# Reshaping a minibinder against a plant rhodanese domain

The surface covered by the binder had two parts: a helix bearing exposed tryptophans and arginines, and a neighbouring set of loops that mixed hydrophobic side chains with a histidine and another arginine. It belonged to our target, the rhodanese domain of thiosulfate/3-mercaptopyruvate sulfurtransferase 2 from Arabidopsis thaliana.

Target sequence: GDADIKVLDASWYMAHEQRNPIQEYQVAHIPGALFFDLNGIADRKTNLRHMLPSEEAFAAGCSALGIENNDGVVVYDGMGLFSAARVWWMFRVFGHDKVWVLDGGLPKWRASGYDVES

Starting minibinder, 66 residues: MYLALMRLFEAILEEIIEEGDDKEYVRHLRKELYMVYNKEKEFKNAPKGVALFEKIIKRIEKILSQ

A model of the two together, with the target as the first chain:
């Protein structure tokens, strides 16, 4: 089909941050944004958290979100620029070059007065 | 972008250290760091990112040598 633009909430926090990315996404995200579950896509074979997923796991995660090979992908996070950088790199390392990071993430989006949805 | 990515890798290393220096985990982190260095053509043109990469690698090698 036609190329599309997908916007991803790629939020992920270190344990000490005491934040819940999926709950925060459910409360407020950029209109139309999908939640990219970084922890849920992680490579289960090594049982090591924070690791790159297998190519198969990454592809399955993208397919579940409806992300097609020719789509553009814009990623953001709830800190401004943190986990979005890792997800950006994941797309690149798995061969999806049409990926960009939203400048300033959700904090700047909200500070600029733009709408969010639940 | 590259500096932010290196800062994320540094945070992961700090968490590994706090949990007891799991060397298998540290070796995997080293592998991912070199994937960025080797596969991202423009990484070497980002001096702040390269400097942090080198700092992280030095810390990793110290851990692995203990």
């Amino acid at each position: 089909g036609d190329a599309d633009i997908k916007v991803l909430d790629a939020s992920w926090y270190m344990a000490h941050e005491q934040r819940n990315p999926i709950q925060e996404y459910q409360v407020a995200h950029i209109p139309g944004a999908l939640f990219f579950d970084l922890n849920g896509i992680a490579d289960r074979k090594t049982n090591l958290r924070h690791m790159l997923p297998s190519e198969e796991a990454f592809a399955a995660g993208c397919s579940a979100l409806g992300i097609e090979n020719n789509d553009g992908v814009v990623v953001y996070d709830g800190m401004g620029l943190f986990s979005a950088a890792r997800v950006w790199w994941m797309f690149r390392v798995f061969g999806h070059d049409k990926v960009w990071v939203l400048d300033g993430g959700l904090p700047k989006w909200r500070a600029s007065g733009y709408d969010v949805e639940s | 972008m590259y500096l932010a990515l290196m800062r994320l890798f540094e945070a992961i290393l700090e968490e590994i250290i706090e949990e007891g220096d799991d060397k298998e985990y540290v070796r995997h982190l080293r592998k991912e760091l070199y994937m960025v260095y080797n596969k991202e053509k423009e990484f070497k043109n980002a001096p702040k990112g390269v400097a942090l990469f080198e700092k992280i690698i030095k810390r990793i090698e110290k851990i692995l040598s203990q």

The binder's first helix ran from target Trp88, past Phe82, to Met14, His50 and Arg49. Its second helix came back along the target loop from Leu48 to Leu52 and finished near target Trp89.

All the structures here were predicted, and every verdict on binding was computed from their interfaces, with nothing measured. In each round, a script mutated the best design so far, which we will call the incumbent.

## 1. p.Ala4Met + p.Glu19Gly

The first round tried p.Ala4Met + p.Glu19Gly, and predicted binding was greatly reduced. In the binder's first helix, Ala4 had rested against target Leu81, and Glu19 had formed a salt bridge with target Arg49. The variant could not be placed reliably on the target. Crowding by methionine and loss of the charge pair were both plausible causes, but this round could not separate them.

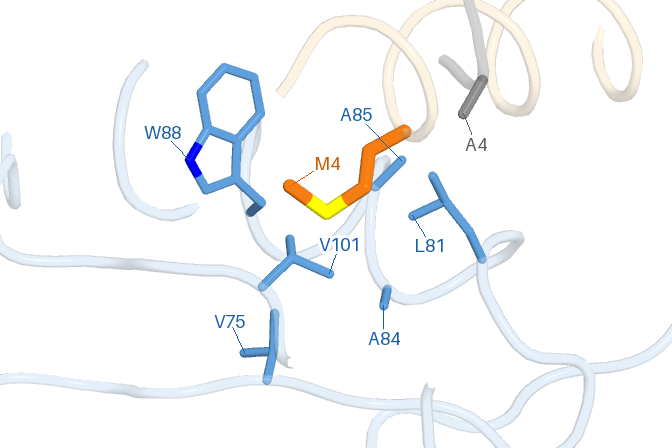
The p.Ala4Met mutation is laid onto the incumbent's pose near target Leu81, Ala85 and Trp88, with the old side chain gray, the new one orange and target residues blue. Only one of the repeated predictions is pictured each time, with dashes for its possible hydrogen bonds; some don't hold up in repeat predictions, and the text doesn't count them.

## 2. p.Leu8Ile + p.Glu32Arg

With p.Leu8Ile + p.Glu32Arg, the design scored far below the incumbent. Binder Leu8 had touched target Phe82 and Arg86, whereas isoleucine met Ala85, Arg86 and Trp89 in a shifted pose. On the binder's second helix, Glu32 had paired with target Arg86 and hydrogen-bonded to the backbone of target Leu52. Arginine put a positive charge beside Arg86 instead, so repulsion probably contributed, although neither mutation was tested alone.

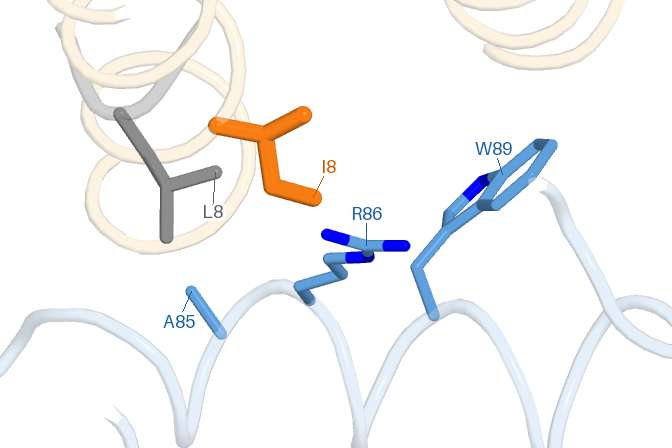
The p.Leu8Ile mutation appears with target Ala85, Arg86 and Trp89, the old binder laid onto the new pose.

## 3. p.Glu15Leu

On its own, p.Glu15Leu made a poorer predicted binder. Glu15, in the binder's first helix, had touched target Met14, formed a salt bridge with Arg49 and hydrogen-bonded to His50. Leucine kept only the Met14 contact, and the binder shifted, drawing its Met1 away from target Ala85 and Val101. This suggested that the polar interactions had helped hold the helix in position.

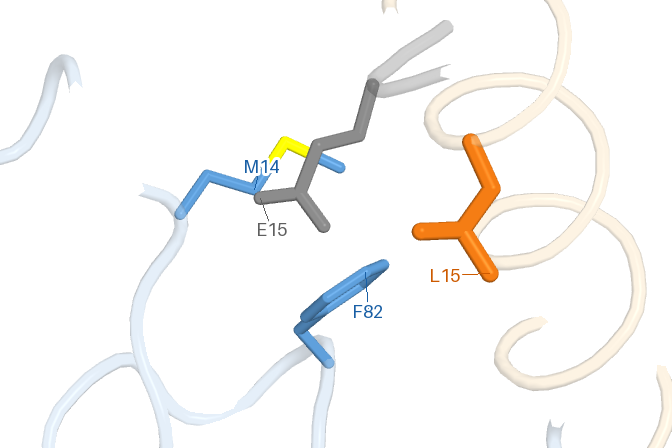
Target Met14 and Phe82 are drawn beside p.Glu15Leu, with the old binder overlaid on the new pose.

## 4. p.Tyr25Ala

Predicted binding was essentially unchanged by p.Tyr25Ala. This second-helix tyrosine had lain against target Leu48, Arg49 and Met51 and hydrogen-bonded to the Arg49 backbone, while alanine merely grazed Leu48. New contacts, including binder Ile16 against target His50, may have compensated. A well-connected side chain thus appeared dispensable, but with no gain the mutation was not kept.

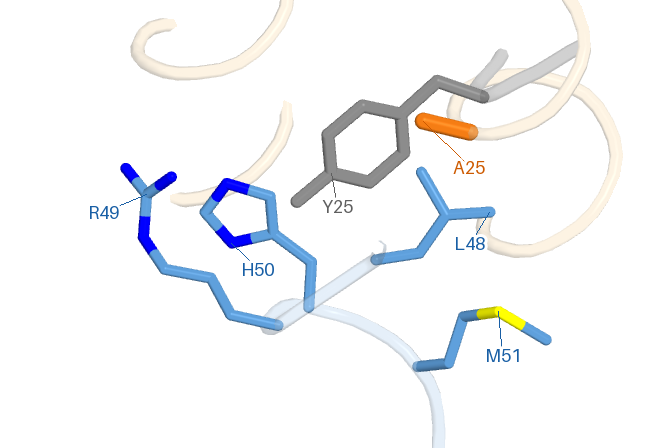
The p.Tyr25Ala site is shown with target Leu48, Arg49, His50 and Met51.

## 5. p.Met1Arg + p.Glu19Pro

Next came p.Met1Arg + p.Glu19Pro, for which predicted binding was much weaker. Binder Met1 had nestled among target Ala85, Trp88 and Val101, an awkward setting for a charge. Proline at position 19 removed the acid that had paired with target Arg49 and might also have disturbed the helix. With no dependable pose for the variant, both explanations remained inferences.

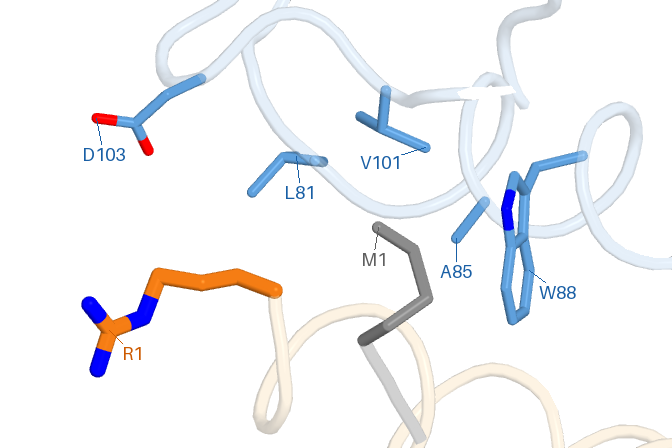
The p.Met1Arg mutation is seen among target Leu81, Ala85, Trp88, Val101 and Asp103.

## 6. p.Tyr2Leu + p.Ile12Ser

The pair p.Tyr2Leu + p.Ile12Ser was expected to hurt badly. Along the binder's first helix, Tyr2 had leaned on target Trp88 and Ile12 on target His50. Losing an aromatic ring at one site and hydrophobic bulk at the other could have loosened both contacts. No trustworthy complex emerged to show which mattered more.

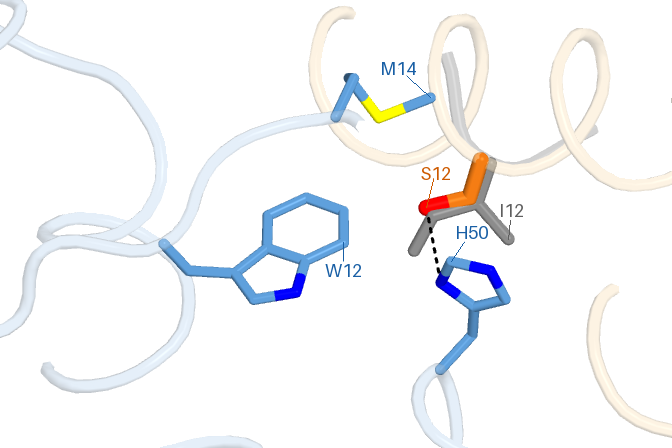
Target Trp12, Met14 and His50 are shown around p.Ile12Ser.

## 7. p.Ala11Tyr + p.Glu15Leu

Combining p.Ala11Tyr + p.Glu15Leu gave a much poorer predicted binder. Binder Ala11 had touched only target Met14. Tyrosine reached target Trp12, Phe82, Ser83 and Arg86 and hydrogen-bonded to His50, while binder Leu15 again lacked the glutamate's polar links and the pose moved. Because the drop exceeded that for p.Glu15Leu alone, the tyrosine seemed to add a cost that its new contacts did not explain.

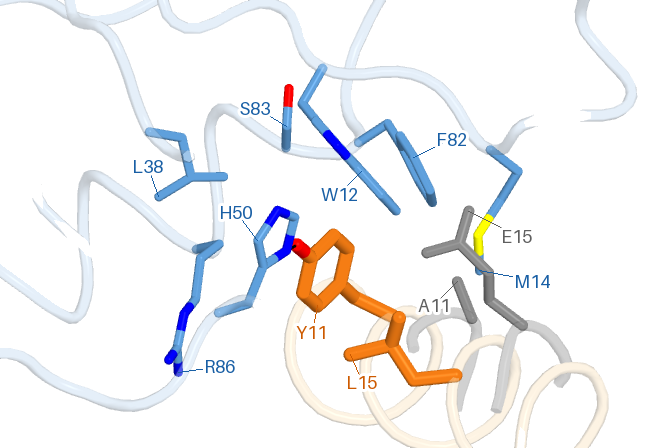
The pair p.Ala11Tyr + p.Glu15Leu appears near target Trp12, Met14, His50 and Phe82, with the old binder laid onto the new pose.

## 8. p.Ile12Val + p.Glu40Leu

Predicted binding was sharply reduced by p.Ile12Val + p.Glu40Leu. The shorter valine lost target His50 and only brushed Arg86. Glu40, in the loop after the binder's second helix, had lain against target Trp89 and formed a salt bridge with Arg92, but leucine found no lasting partner. Either the lost reach or the lost charge could have been responsible.

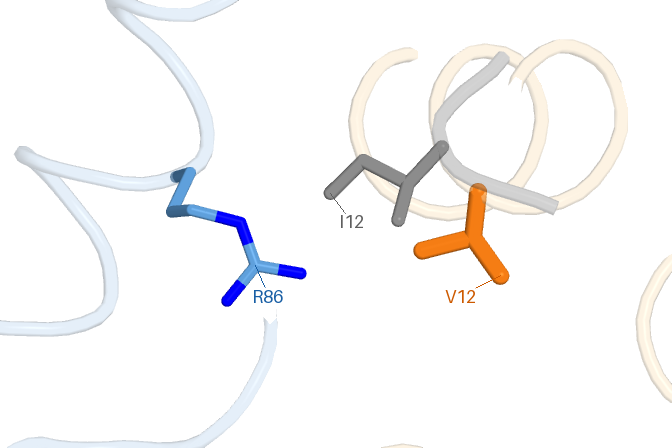
The p.Ile12Val mutation is drawn with target Arg86, the old binder superimposed on the new pose.

## 9. p.Ala11Ser

The small change p.Ala11Ser scored about level with the incumbent. Serine preserved the contact with target Met14 and added one with Phe82. Binder position 11 apparently tolerated a small polar group without profiting from it, and alanine stayed.

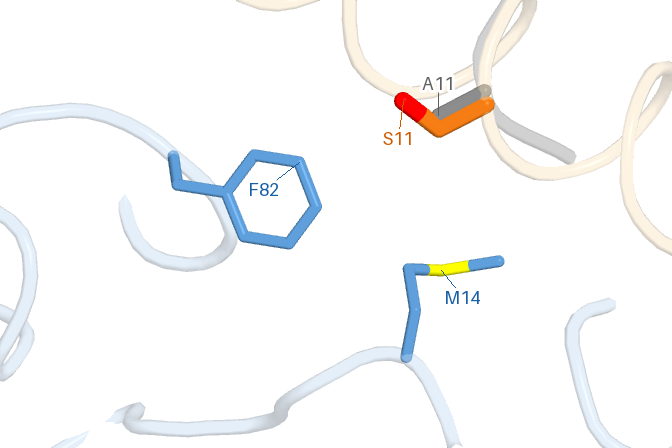
Target Met14 and Phe82 are shown next to p.Ala11Ser.

## 10. p.Glu15Tyr + p.Glu32Gln

With p.Glu15Tyr + p.Glu32Gln, predicted binding was weaker. Binder Tyr15 made no consistent contact with the target. Binder Gln32 sat against target Met51, Leu52 and Trp89 and hydrogen-bonded to Arg86, but lost the bond to the Leu52 backbone. Each mutation removed a salt bridge to a target arginine, and the added packing presumably fell short of replacing them.

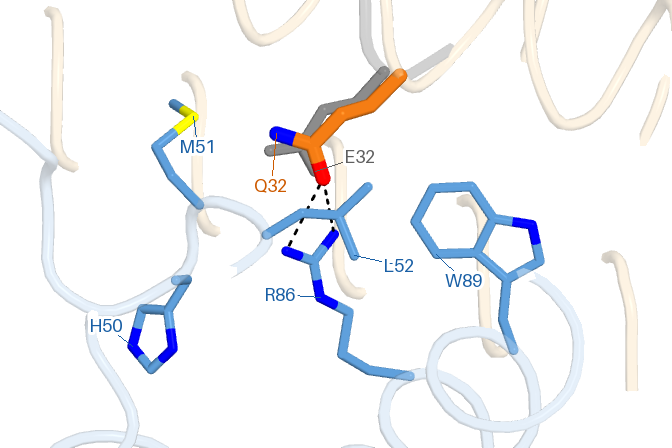
The p.Glu32Gln mutation is shown among target Met51, Leu52, Arg86 and Trp89.

## 11. p.Glu19Pro

Tested alone, p.Glu19Pro scored below the incumbent. Its salt bridge to target Arg49 vanished, and binder Glu15 also lost its hydrogen bond to target His50, so the mutation may have loosened this end of the helix. The penalty was milder than in round 5, implying that p.Met1Arg had done further harm there.

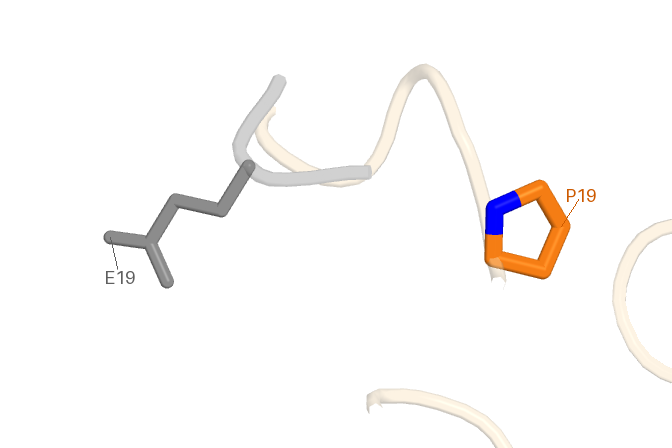
The p.Glu19Pro mutation is shown with the old binder laid onto the new pose and no target residue near enough to draw.

## 12. p.Leu5Phe

The mutation p.Leu5Phe produced a poorer predicted binder. Leucine and phenylalanine at this first-helix position both contacted target Ala85, Arg86 and Trp89, so the contacts did not explain the loss. Perhaps the rigid ring fitted less comfortably against the target helix.

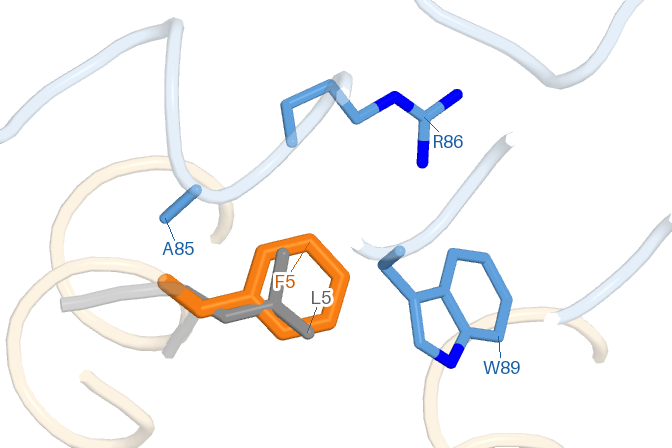
Target Ala85, Arg86 and Trp89 are drawn around p.Leu5Phe.

## 13. p.Glu32Asn

After p.Glu32Asn, predicted binding stayed much the same. Asparagine touched target Trp89 but gave up the links to Arg86 and Leu52, so that salt bridge appeared not to be essential. Elsewhere, binder Asp21 replaced Glu19 as a partner for target Arg49, and binder Met35 reached target Val93. These adjustments may have offset the losses, and the starting design remained the incumbent.

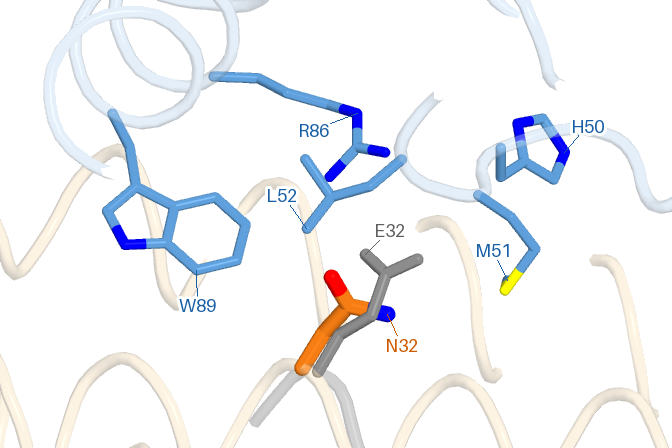
The p.Glu32Asn site appears with target His50, Met51, Leu52, Arg86 and Trp89.

## 14. p.Glu15Thr + p.Glu32Leu

The variant p.Glu15Thr + p.Glu32Leu scored far below the incumbent. It lacked the glutamates that had linked these positions to target Arg49 and Arg86, and no convincing bound arrangement was found. Unlike asparagine, leucine at position 32 offered no polar group near Arg86, though its share of the damage could not be separated from threonine's.

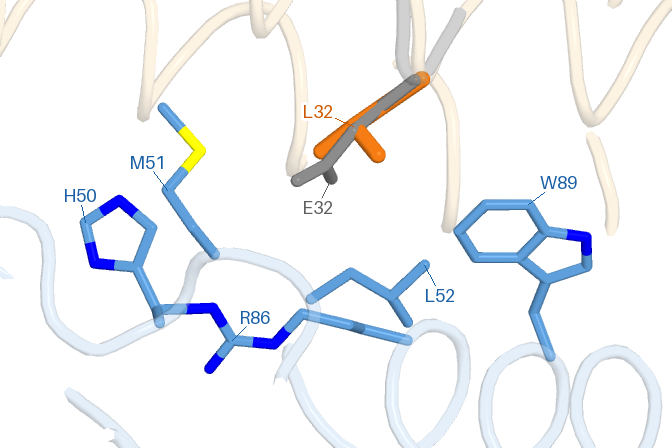
The p.Glu32Leu mutation is drawn near target Met51, Leu52, Arg86 and Trp89.

## 15. p.Glu19Met

Predicted binding was far weaker with p.Glu19Met. Methionine traded the salt bridge to target Arg49 for contact with target Met14. The pose shifted, and at the other end of the helix binder Tyr2 left target Trp88. Since methionine generally suits helices, this result and round 11 together pointed to the lost charge as a shared problem.

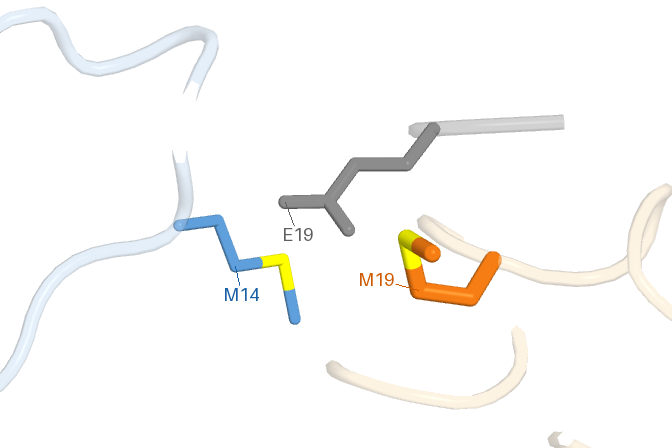
Target Met14 is shown beside p.Glu19Met, with the old binder overlaid on the new pose.

## 16. p.Leu8Trp + p.Glu15Tyr

The pair p.Leu8Trp + p.Glu15Tyr made a far better predicted binder and became the incumbent. Binder Trp8 kept leucine's contacts with target Phe82 and Arg86 and extended to Trp12, Leu38, His50 and Ser83. Binder Tyr15 gave up glutamate's salt bridge but hydrogen-bonded to target Arg49 and lay against His50. Binder Ile12 also gained contact with target Trp12.

The broad indole ring plausibly filled a partly aromatic pocket that leucine had only entered. Tyr15, idle in round 10, now engaged the target, so its role seemed to depend on the surrounding design. Tryptophan was never tried alone, and the credit belonged to the pair.

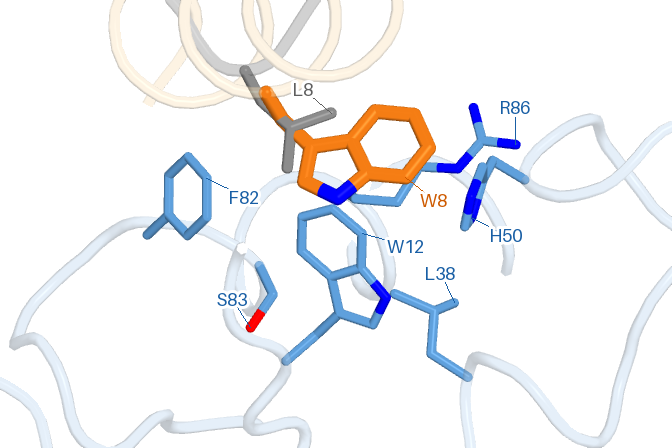
The p.Leu8Trp mutation is shown among target Trp12, Leu38, His50, Phe82, Ser83 and Arg86.

## 17. p.Pro47Lys

Added to the new incumbent, p.Pro47Lys left predicted binding about where it was. Neither residue at this position in the binder's third helix made sustained contact with the target, which probably explained the indifference. Proline was retained.

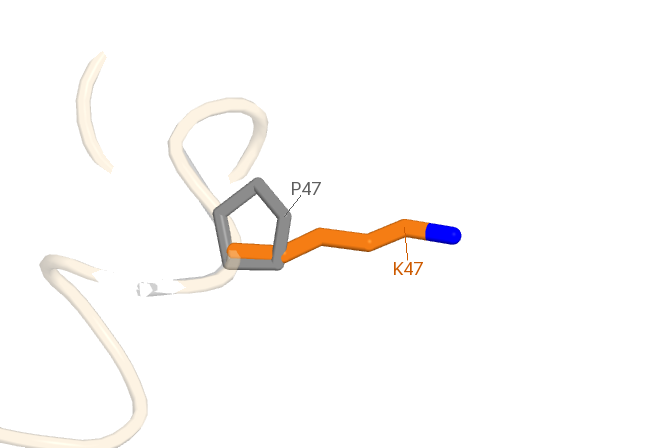
The p.Pro47Lys mutation appears with no target residue close enough to be drawn.

## 18. p.Met1Trp

The mutation p.Met1Trp was expected to hurt severely and was dropped. At the binder's amino terminus, tryptophan still touched target Trp88 and Val101, adding Leu81 and Trp100 but losing Ala85. The contacts alone hardly accounted for so large a fall. Flexible methionine may have fitted a recess that the bulky ring could not.

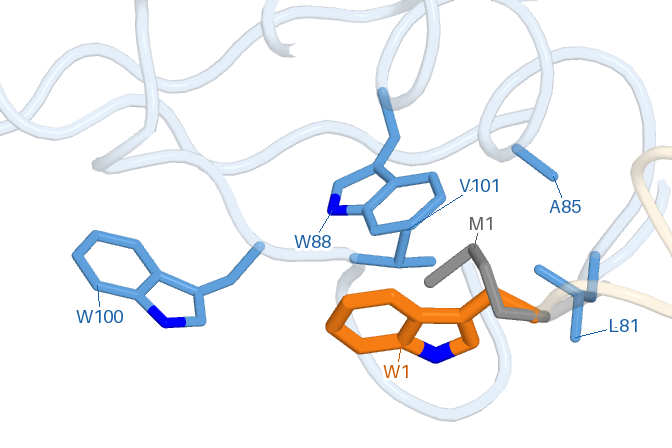
Target Leu81, Ala85, Trp88, Trp100 and Val101 are drawn around p.Met1Trp.

## 19. p.Lys39Asp

With p.Lys39Asp, predicted binding was improved, and the mutation was kept. Lys39, at the end of the binder's second helix, had only skimmed target Trp89. Aspartate made no stable contact, although binder Met35 gained one with target Val93. Direct contacts explained little here. One possibility was that a negative charge better suited the neighbourhood of target Arg92.

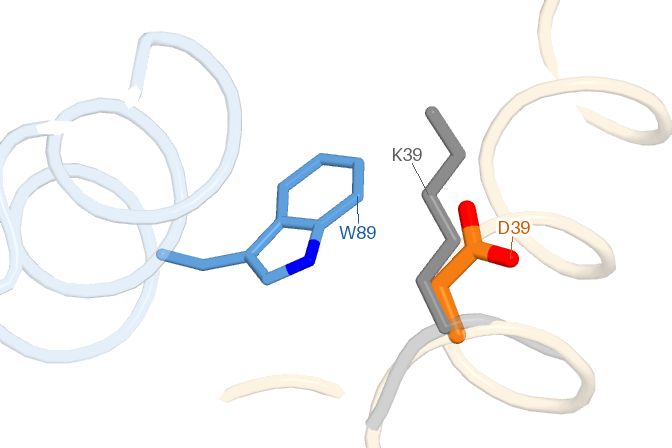
The p.Lys39Asp mutation is shown with target Trp89.

## The final design and what the target favored

The best design carried p.Leu8Trp + p.Glu15Tyr + p.Lys39Asp. It was a far better predicted binder than the start, with a confidently modelled interface.

Final sequence: MYLALMRWFEAILEYIIEEGDDKEYVRHLRKELYMVYNDEKEFKNAPKGVALFEKIIKRIEKILSQ

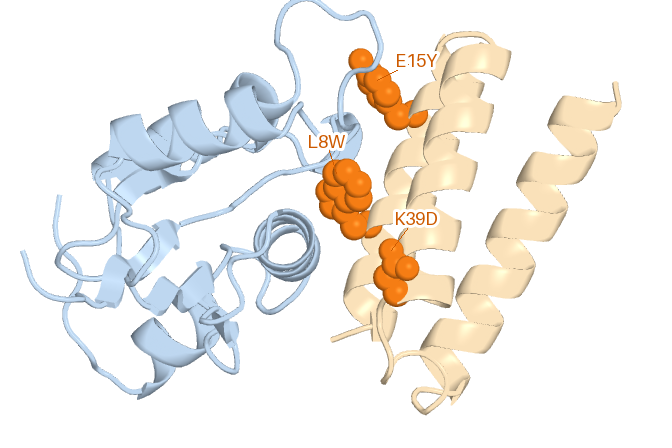
The whole final complex shows the target in pale blue and the binder in pale orange, with binder Trp8, Tyr15 and Asp39 as orange spheres.

Above all, the predictions favored tryptophan at binder position 8, reaching among target Trp12, Leu38, His50 and Phe82, together with tyrosine at 15, engaging target Arg49 and His50. Against the target helix they preferred flexible methionine at position 1 and leucine at 5. Position 11 did best when small. Binder Ile12, against target His50, and Glu40, paired with target Arg92, looked worth keeping, although both were changed only in double mutants.

On the binder's second helix, Glu32, Met35 and Val36 covered target Trp89. Position 32 accepted glutamate or polar asparagine, position 25 tolerated alanine, and aspartate was preferred to lysine at 39. Glutamate at 19 mattered in the starting design, though it was not among the final contacts.

The predictions argued against larger aromatics at positions 1, 5 and 11, and against replacing Glu15 or Glu19 with purely hydrophobic residues. Designs with arginine at 1 or 32 also fared badly, each alongside another mutation. Added bulk was favored only where the target seemed to have room for it, and extra contacts alone were a poor guide to predicted binding.